Q: The target is a ricin B lectin domain-containing protein from Herbiconiux, possibly just one domain: MSQLTSLDRLPWRHGDRTHYEHGGQRYFLAASNGTTWVLGDGDTGRTLAILRVDENQGTQHWTLRGPAHDLSGESWLLLLAAV
The starting binder is an antibody Fv: VH: EVQLVESGGGLVQPGGSLRLSCAASGYTFTDYYINWVRQAPGKGLEWVGWIYPGDGDTTYAADFKRRFTFSLDTSKSTAYLQMNSLRAEDTAVYYCAKDLLPGIEGAPIFDVWGQGTLVTVSS VL: DIQLTQSPSSLSASVGDRVTITCSASQDVYFGLNWYQQKPGKAPKVLIYFIEDLLSGVPSRFSGSGSGTDFTLTISSLQPEDFATYYCQQFDEYPVTFGQGTKVEIK

This is the structural model for those sequences.
Amino acid sequence: MSQLTSLDRLPWRHGDRTHYEHGGQRYFLAASNGTTWVLGDGDTGRTLAILRVDENQGTQHWTLRGPAHDLSGESWLLLLAAV
Amino acid sequence: EVQLVESGGGLVQPGGSLRLSCAASGYTFTDYYINWVRQAPGKGLEWVGWIYPGDGDTTYAADFKRRFTFSLDTSKSTAYLQMNSLRAEDTAVYYCAKDLLPGIEGAPIFDVWGQGTLVTVSS
Amino acid sequence: DIQLTQSPSSLSASVGDRVTITCSASQDVYFGLNWYQQKPGKAPKVLIYFIEDLLSGVPSRFSGSGSGTDFTLTISSLQPEDFATYYCQQFDEYPVTFGQGTKVEIK
């Protein structure tokens, strides 16, 4: 199981997923489409939040939104690290 | 060519039982949740629950927990809905539907539906 | 339970019109809001999921937006094949629930 800090890219094909650990918790990221990913609990499979990118003129804006998460920024890795 | 086909609907008396089938083809049956959704004539949609063919786990809407049971025959790529103690208000078209994303609990997005099977509960 | 209320319950419109349908939730919905189209005698089909994501193959005249408790499906230029009933659906919490539907008819 990879640590979050060792991920260098997001899964990109529909239904592909990457599993990782962060803060003693197991997670997965699953690609939905080119701009949306599901962040899930690696043990239960439950959806925790949605990671989304919006790109305007080469600038990426990321959001991570769910009942326990309402984060935004320019780095998906930093958003996932704050989970 | 992903396809779901419901069958087993028909006329049944109040208090009776009926088993519906949902035969799946064109995809890996054990990878995706199967949801059951019903629609009373002229009415909207109501979620009944889901079963995950990967491990057999289930979740039911509260109104159905005591009377409805999901099951599987993975060798036939088929999900079943057993309905007991049927009432007039159970009259509806029953659909099965596949989730869009494989193996994600709590993301019901129904991308493939069957054509539905009509259950009529009447004296 | 999260109750979804659609507005209007029905509408009449002409081909080429911009159509807006709203879905109001009884509590915040953070990501799990989908839109379905259903024609008479047919199963529903999903158009939009995760509030604003278009399913592959759905025409770009359909769009979704919203946050909090208020969500919108927009058809930018109504086509003859768009006359149908539209449902919103949430899955932020169990049970999964649907709006009561909005019927879009030809004027």
């Amino acid at each position: 199981m990879s640590q979050l800090t060792s991920l260098d890219r997001l899964p990109w094909r529909h239904g592909d997923r990457t599993h990782y650990e962060h803060g003693g918790q197991r997670y997965f990221l699953a690609a939905s489409n080119g701009t949306t990913w599901v962040l899930g609990d690696g043990d239960t499979g439950r959806t925790l939040a949605i990671l989304r990118v919006d790109e305007n003129q080469g600038t990426q804006h990321w959001t991570l939104r769910g009942p326990a998460h309402d984060l935004s920024g320019e780095s998906w890795l930093l958003l996932l690290a704050a989970v | 060519e992903v396809q779901l086909v419901e069958s087993g609907g028909g006329l049944v008396q109040p208090g009776g039982s009926l088993r519906l089938s949902c035969a799946a083809s064109g995809y890996t049956f054990t990878d995706y949740y199967i949801n059951w959704v019903r629609q009373a004539p002229g009415k909207g949609l109501e979620w009944v629950g889901w079963i995950y063919p990967g491990d057999g786990d289930t979740t039911y809407a509260a109104d159905f927990k005591r009377r409805f049971t999901f099951s599987l025959d993975t060798s036939k790529s088929t999900a079943y809905l057993q309905m007991n103690s049927l009432r007039a208000e159970d009259t509806a078209v029953y659909y099965c539907a596949k989730d869009l994303l494989p193996g994600i609990e709590g993301a019901p997005i129904f991308d493939v539906w069957g054509q539905g099977t009509l259950v009529t509960v009447s004296s | 339970d999260i109750q979804l209320t659609q507005s209007p319950s029905s509408l009449s419109a002409s081909v080429g019109d911009r159509v807006t349908i709203t879905c109001s939730a009884s509590q915040d919905v953070y990501f799990g809001l989908n839109w379905y189209q259903q024609k008479p005698g047919k199963a529903p089909k999903v158009l939009i999921y995760f509030i604003e994501d278009l399913l592959s193959g759905v025409p770009s005249r359909f769009s979704g937006s919203g946050s909090g408790t208020d969500f919108t499906l927009t058809i930018s230029s109504l086509q003859p094949e768009d006359f149908a009933t539209y449902y919103c659906q949430q899955f932020d919490e169990y049970p999964v629930t649907f709006g009561q539907g909005t019927k879009v008819e030809i004027k």
Where is the site?

A: It covers several strands and nearby loops, including target His14, Ser32, Val38 and Arg52. All structures and binding outcomes here are computed predictions, not measurements. Binder residues are marked HC (heavy chain) or LC (light chain), numbered sequentially along each; unmarked residues are the target's.

Q: What comes of LC Tyr30 to Trp with LC Glu52 to Asp?

A: The tyrosine rests on Gly66 and Pro67, while the glutamate lies against Arg52 in a salt bridge. This mutant is predicted to bind far worse. Tryptophan keeps the same partners; aspartate keeps the bridge but loses the packing. Either extra bulk or shorter reach could be responsible.

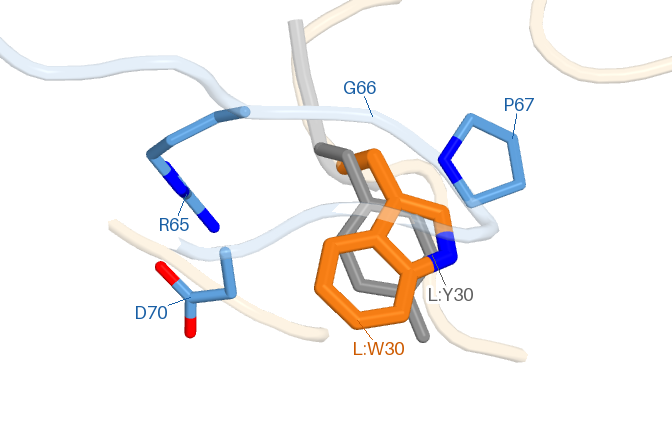
LC Tyr30 to Trp near Gly66 and Pro67, with the old side chain gray, the new orange and target residues blue. Throughout, dashed lines are the polar contacts of just the one model drawn; the text counts only contacts that most of the models share.

Q: And HC Leu100 to Phe with HC Leu101 to His?

A: HC Leu100 touches His14 and hydrogen-bonds to it through the backbone; HC Leu101 touches Ser32. The pair is predicted to boost binding and becomes the running best. Phenylalanine preserves the His14 contacts, while histidine adds contact with His14 and a hydrogen bond to Ser32. A polar ring plausibly suits that serine, though either swap may contribute.

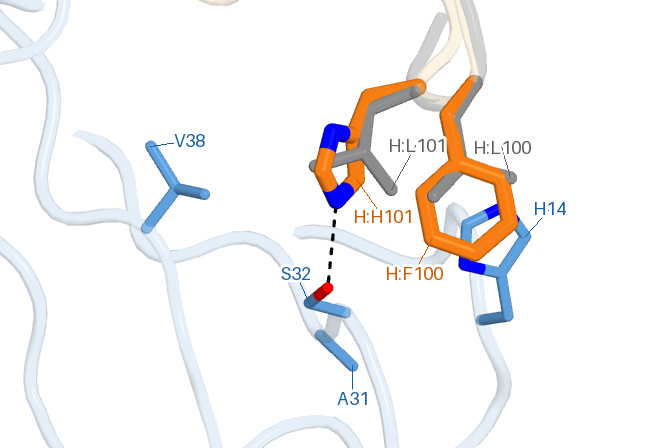
HC Leu100 to Phe and HC Leu101 to His beside His14 and Ser32.

Q: What about HC Ala107 to Val, HC Pro108 to Gln and LC Tyr30 to Phe?

A: Alanine grazes Thr47, proline has no lasting target contact, and tyrosine meets Gly66 and Pro67. The mutant is predicted to bind better, so all three carry forward. Valine settles against Thr47, glutamine stays uninvolved, and phenylalanine keeps tyrosine's partners. Closer packing may outweigh HC Glu105 losing its backbone hydrogen bonds to Gly45 and Thr47.

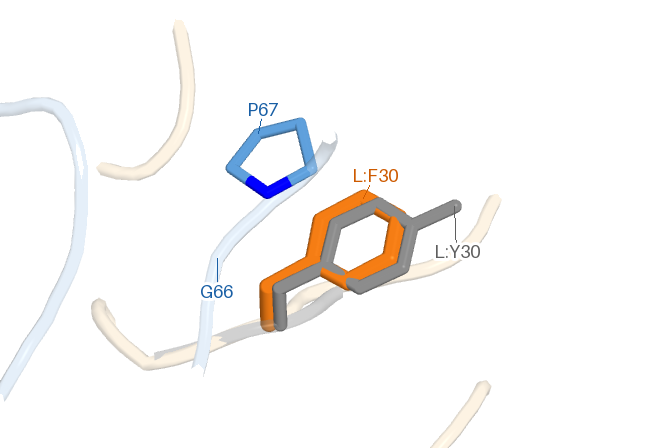
LC Tyr30 to Phe beside Gly66 and Pro67.

Q: How does HC Gly103 to Asp fare?

A: Glycine only brushes Arg17. Predicted binding is about unchanged, and the running best keeps glycine. Aspartate gains a backbone hydrogen bond to Arg17 but no salt bridge, so its charge seems unused.

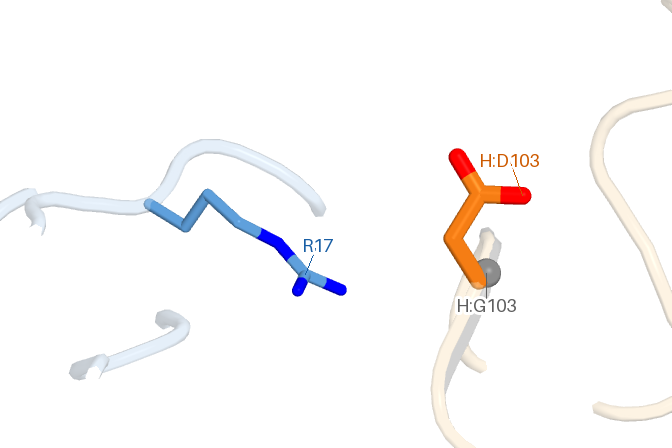
HC Gly103 to Asp beside Arg17.

Q: What of HC Phe100 to Arg with HC Ile104 to Met?

A: These lie against His14 and Val38, respectively. Swapping them is predicted to diminish binding. Both contacts persist, and arginine adds hydrogen bonds to His14 and Ser32, so the contacts don't explain the decline.

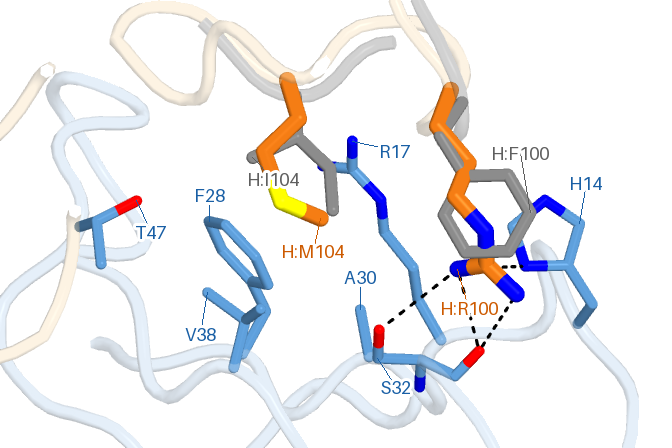
HC Phe100 to Arg and HC Ile104 to Met near His14, Ser32 and Val38.

Q: And HC His101 to Leu, LC Phe30 to Tyr and LC Leu55 to Phe?

A: Histidine engages His14 and Ser32, phenylalanine covers Gly66 and Pro67, and LC Leu55 has no stable target partner. This combination is predicted to bind much worse. Packing survives, but leucine cannot make histidine's hydrogen bond to Ser32, a possible cause that these combined swaps don't isolate.

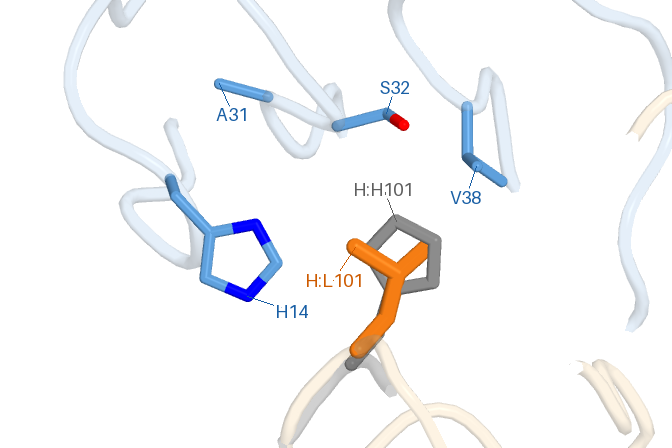
HC His101 to Leu beside His14 and Ser32.

Q: What happens with HC Phe100 to Tyr, HC Ile104 to Val and HC Glu105 to Phe?

A: Phenylalanine meets His14, isoleucine meets Val38, and glutamate skims Gly45 and Thr47. Together the swaps are predicted to diminish binding sharply. Tyrosine retains His14, and the new phenylalanine leans on Arg46 with a backbone hydrogen bond to Thr47. The shorter valine scarcely reaches Val38, perhaps leaving that hydrophobic patch underfilled.

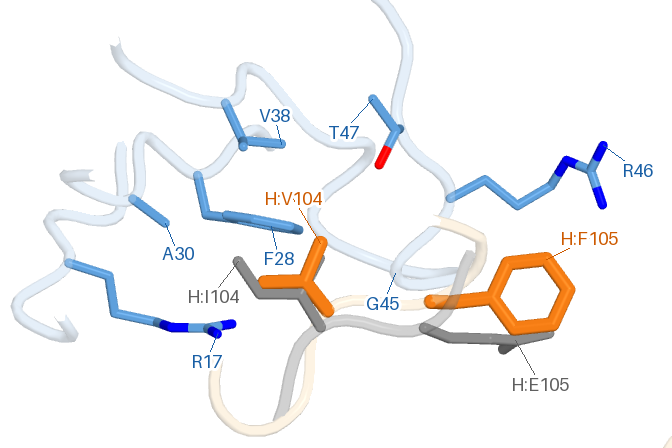
HC Ile104 to Val and HC Glu105 to Phe near Val38, Arg46 and Thr47.

Q: How about HC Phe100 to Tyr with HC His101 to Phe?

A: Both old rings touch His14, and histidine hydrogen-bonds to Ser32. The mutant is predicted to bind worse. The new rings keep His14, and phenylalanine reaches Val38 but cannot bond to Ser32. LC Tyr49 gains a hydrogen bond to Ser32, while LC Asp53 loses one to Asn33. Added packing may not repay this polar rearrangement.

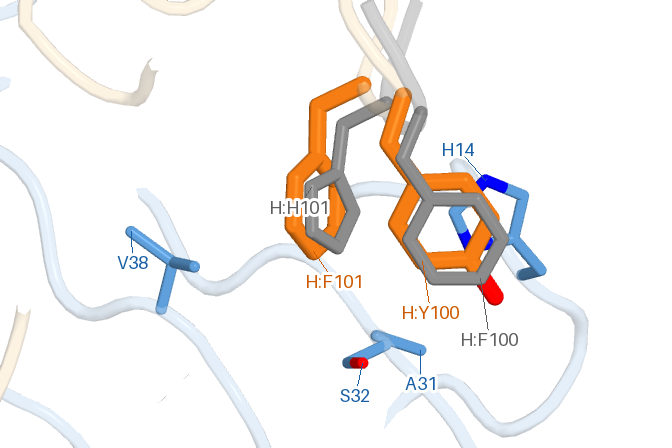
HC Phe100 to Tyr and HC His101 to Phe near His14, Ser32 and Val38.

Q: And HC Gly106 to Arg?

A: Glycine makes only glancing contact with Thr47. The swap is predicted to diminish binding. It places a positive charge near Arg46, so repulsion is the likely reason.

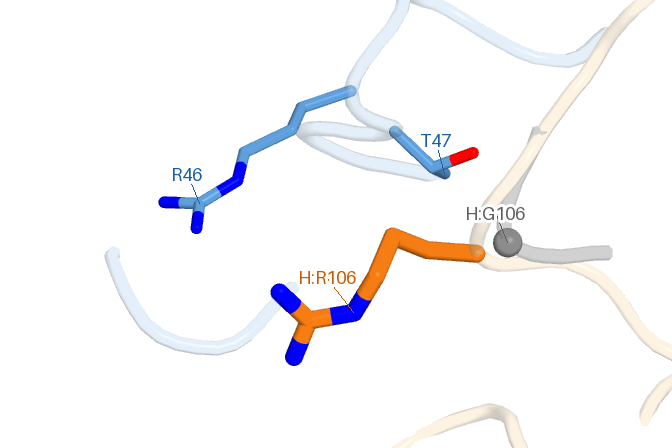
HC Gly106 to Arg beside Arg46 and Thr47.

Q: What about LC Phe31 to Trp, LC Tyr49 to Phe and LC Asp53 to Leu?

A: Phenylalanine sits against Thr47, Ile50 and Gly66, and tyrosine hydrogen-bonds to Asn33. Aspartate bonds to Asn33 and Thr36 and pairs with Arg52's charge. This mutant is predicted to bind far worse. Its placement is too uncertain to assign contacts, but removing both hydroxyl and carboxylate probably dismantles that polar network.

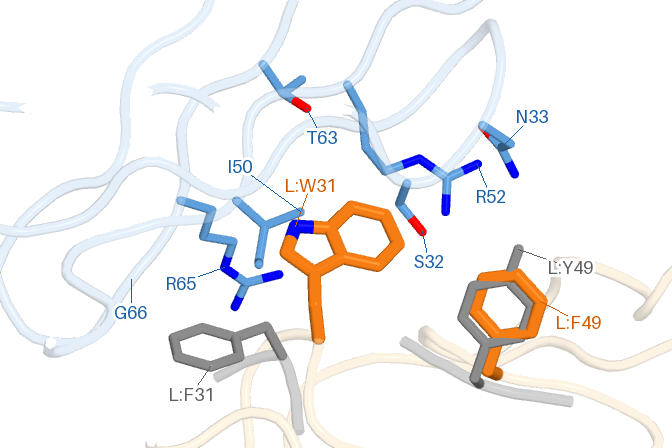
LC Phe31 to Trp and LC Tyr49 to Phe with Asn33, Ile50 and Gly66.

Q: How does LC Phe30 to Trp with LC Phe50 to Tyr do?

A: LC Phe30 covers Gly66 and Pro67; LC Phe50 nestles against Thr36, Val38 and Ile50, with a backbone hydrogen bond to Arg52. The pair is predicted to diminish binding greatly. Tryptophan additionally reaches Asp70, while tyrosine loses Val38. The hydroxyl may suit this largely nonpolar patch poorly, or tryptophan may be too bulky.

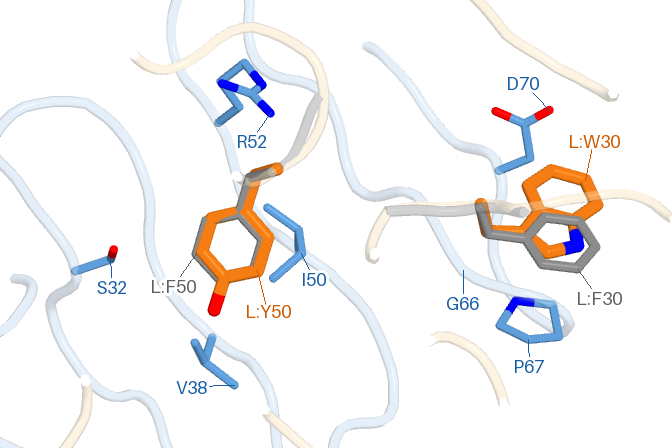
LC Phe30 to Trp and LC Phe50 to Tyr near Val38, Ile50, Pro67 and Asp70.

Q: And HC Gly103 to Ala, LC Phe50 to Tyr and LC Glu52 to Asp?

A: Glycine brushes Arg17, phenylalanine fills the Val38 patch, and glutamate lies along Arg52. The result is predicted to bind much worse. Alanine still only brushes Arg17, tyrosine trades Val38 for a hydrogen bond to Ser32, and aspartate keeps just the salt bridge. Lost packing may outweigh the new bond.

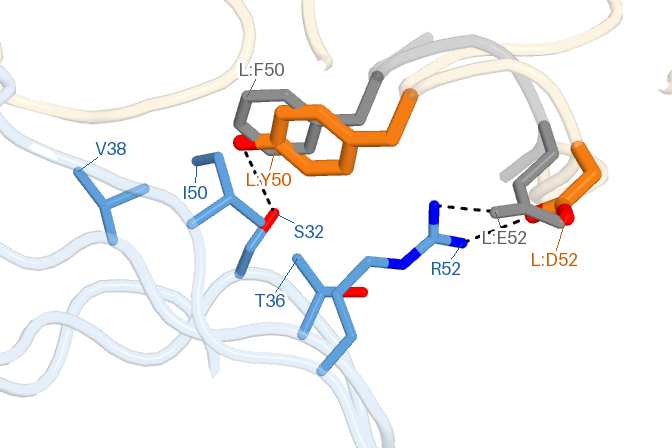
LC Phe50 to Tyr and LC Glu52 to Asp near Ser32, Val38 and Arg52.

Q: What comes of HC Phe100 to Gln with HC His101 to Val?

A: Both rings contact His14, with histidine also bonding to Ser32. Replacing them is predicted to diminish binding steeply. Glutamine hydrogen-bonds to both target residues, but valine merely touches Ser32. New bonds from next door apparently cannot make up for the rings.

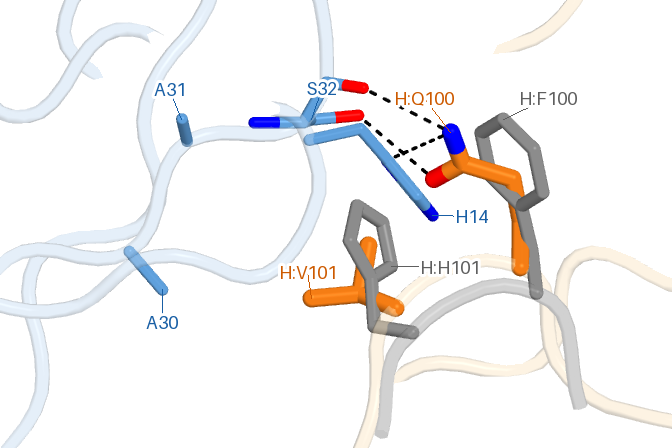
HC Phe100 to Gln and HC His101 to Val beside His14 and Ser32.

Q: What about LC Tyr49 to Asn?

A: This framework tyrosine hydrogen-bonds to Asn33. The mutant is predicted to bind far worse. Asparagine loses that bond and only grazes Ser32, suggesting that polarity without reach is insufficient.

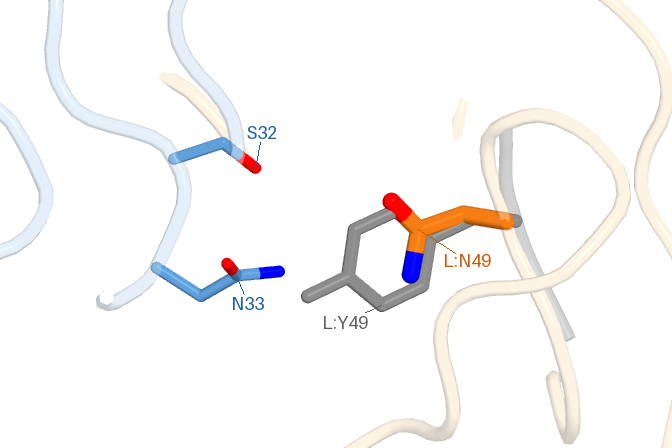
LC Tyr49 to Asn beside Ser32 and Asn33.

Q: And LC Val96 to Ala?

A: Valine has no persistent contact with the target. The swap is predicted to boost binding and joins the running best. Alanine has none either, so contacts leave the gain unexplained.

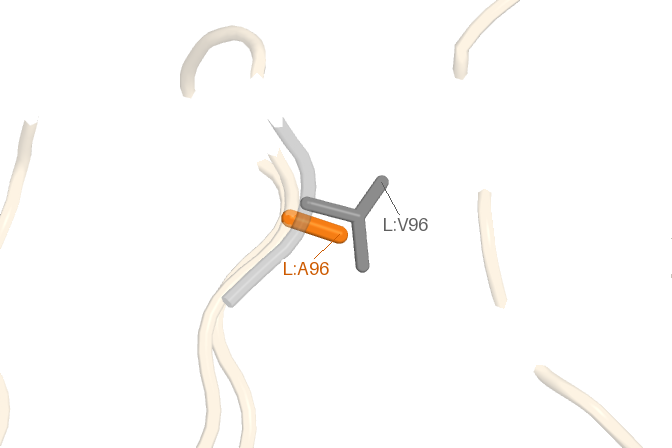
LC Val96 to Ala, with no target residue close enough to show.

Q: How about HC His101 to Leu, HC Pro102 to Gly and LC Glu52 to Asp?

A: Histidine engages His14 and Ser32, proline rests on Gly15 with a backbone bond to Arg17, and glutamate pairs with Arg52. This mutant is predicted to bind far worse. The Arg17 bond and salt bridge remain, but the Ser32 bond disappears, as does these positions' packing against His14, Gly15 and Arg52. Glycine may also loosen the loop.

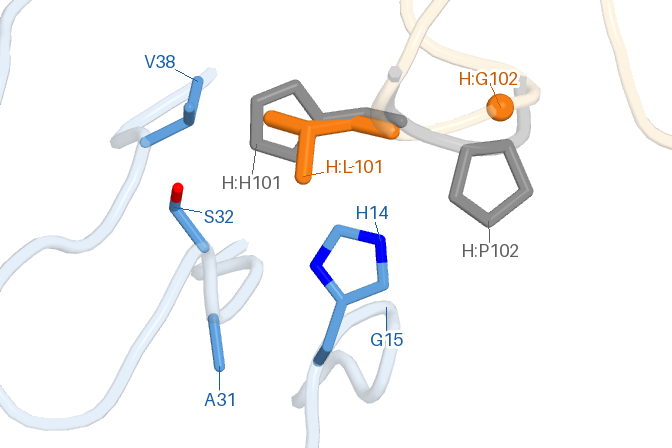
HC His101 to Leu and HC Pro102 to Gly near His14, Gly15 and Ser32.

Q: Which design is best overall?

A: It combines HC Leu100 to Phe, HC Leu101 to His, HC Ala107 to Val, HC Pro108 to Gln, LC Tyr30 to Phe and LC Val96 to Ala. It is predicted to bind far better than the start, with a confidently modelled interface: VH: EVQLVESGGGLVQPGGSLRLSCAASGYTFTDYYINWVRQAPGKGLEWVGWIYPGDGDTTYAADFKRRFTFSLDTSKSTAYLQMNSLRAEDTAVYYCAKDFHPGIEGVQIFDVWGQGTLVTVSS VL: DIQLTQSPSSLSASVGDRVTITCSASQDVFFGLNWYQQKPGKAPKVLIYFIEDLLSGVPSRFSGSGSGTDFTLTISSLQPEDFATYYCQQFDEYPATFGQGTKVEIK

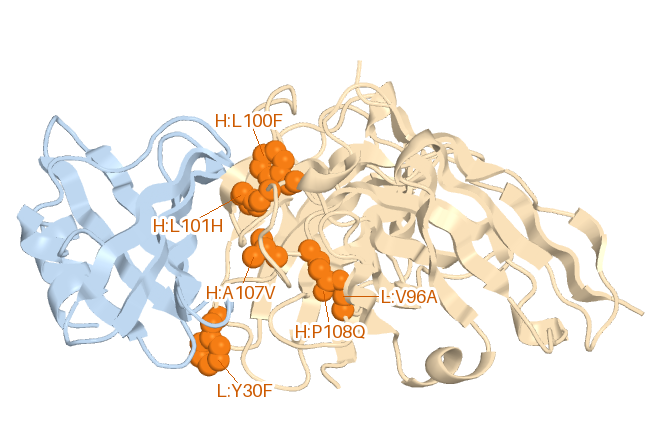
The final complex, with the target pale blue, the binder pale orange and changed side chains as orange spheres.

Q: What does this target want from a binder?

A: The predictions favor rings against His14, namely HC Phe100 and the polar HC His101, which also bonds to Ser32. They favor nonpolar packing from HC Pro102 on Gly15, HC Ile104 and LC Phe50 around Val38, and LC Phe30 and LC Phe31 near Gly66. The polar network calls for LC Tyr49's long reach to Asn33, and acidic LC Glu52 and LC Asp53 beside Arg52. Away from the target, small LC Ala96 is preferred.

Single swaps argue against positive charge near Arg46 and against shortening LC Tyr49. Less certainly, since they come only in combinations, the predictions disfavor nonpolar replacements for HC His101, as well as LC Trp30, LC Tyr50 and LC Asp52.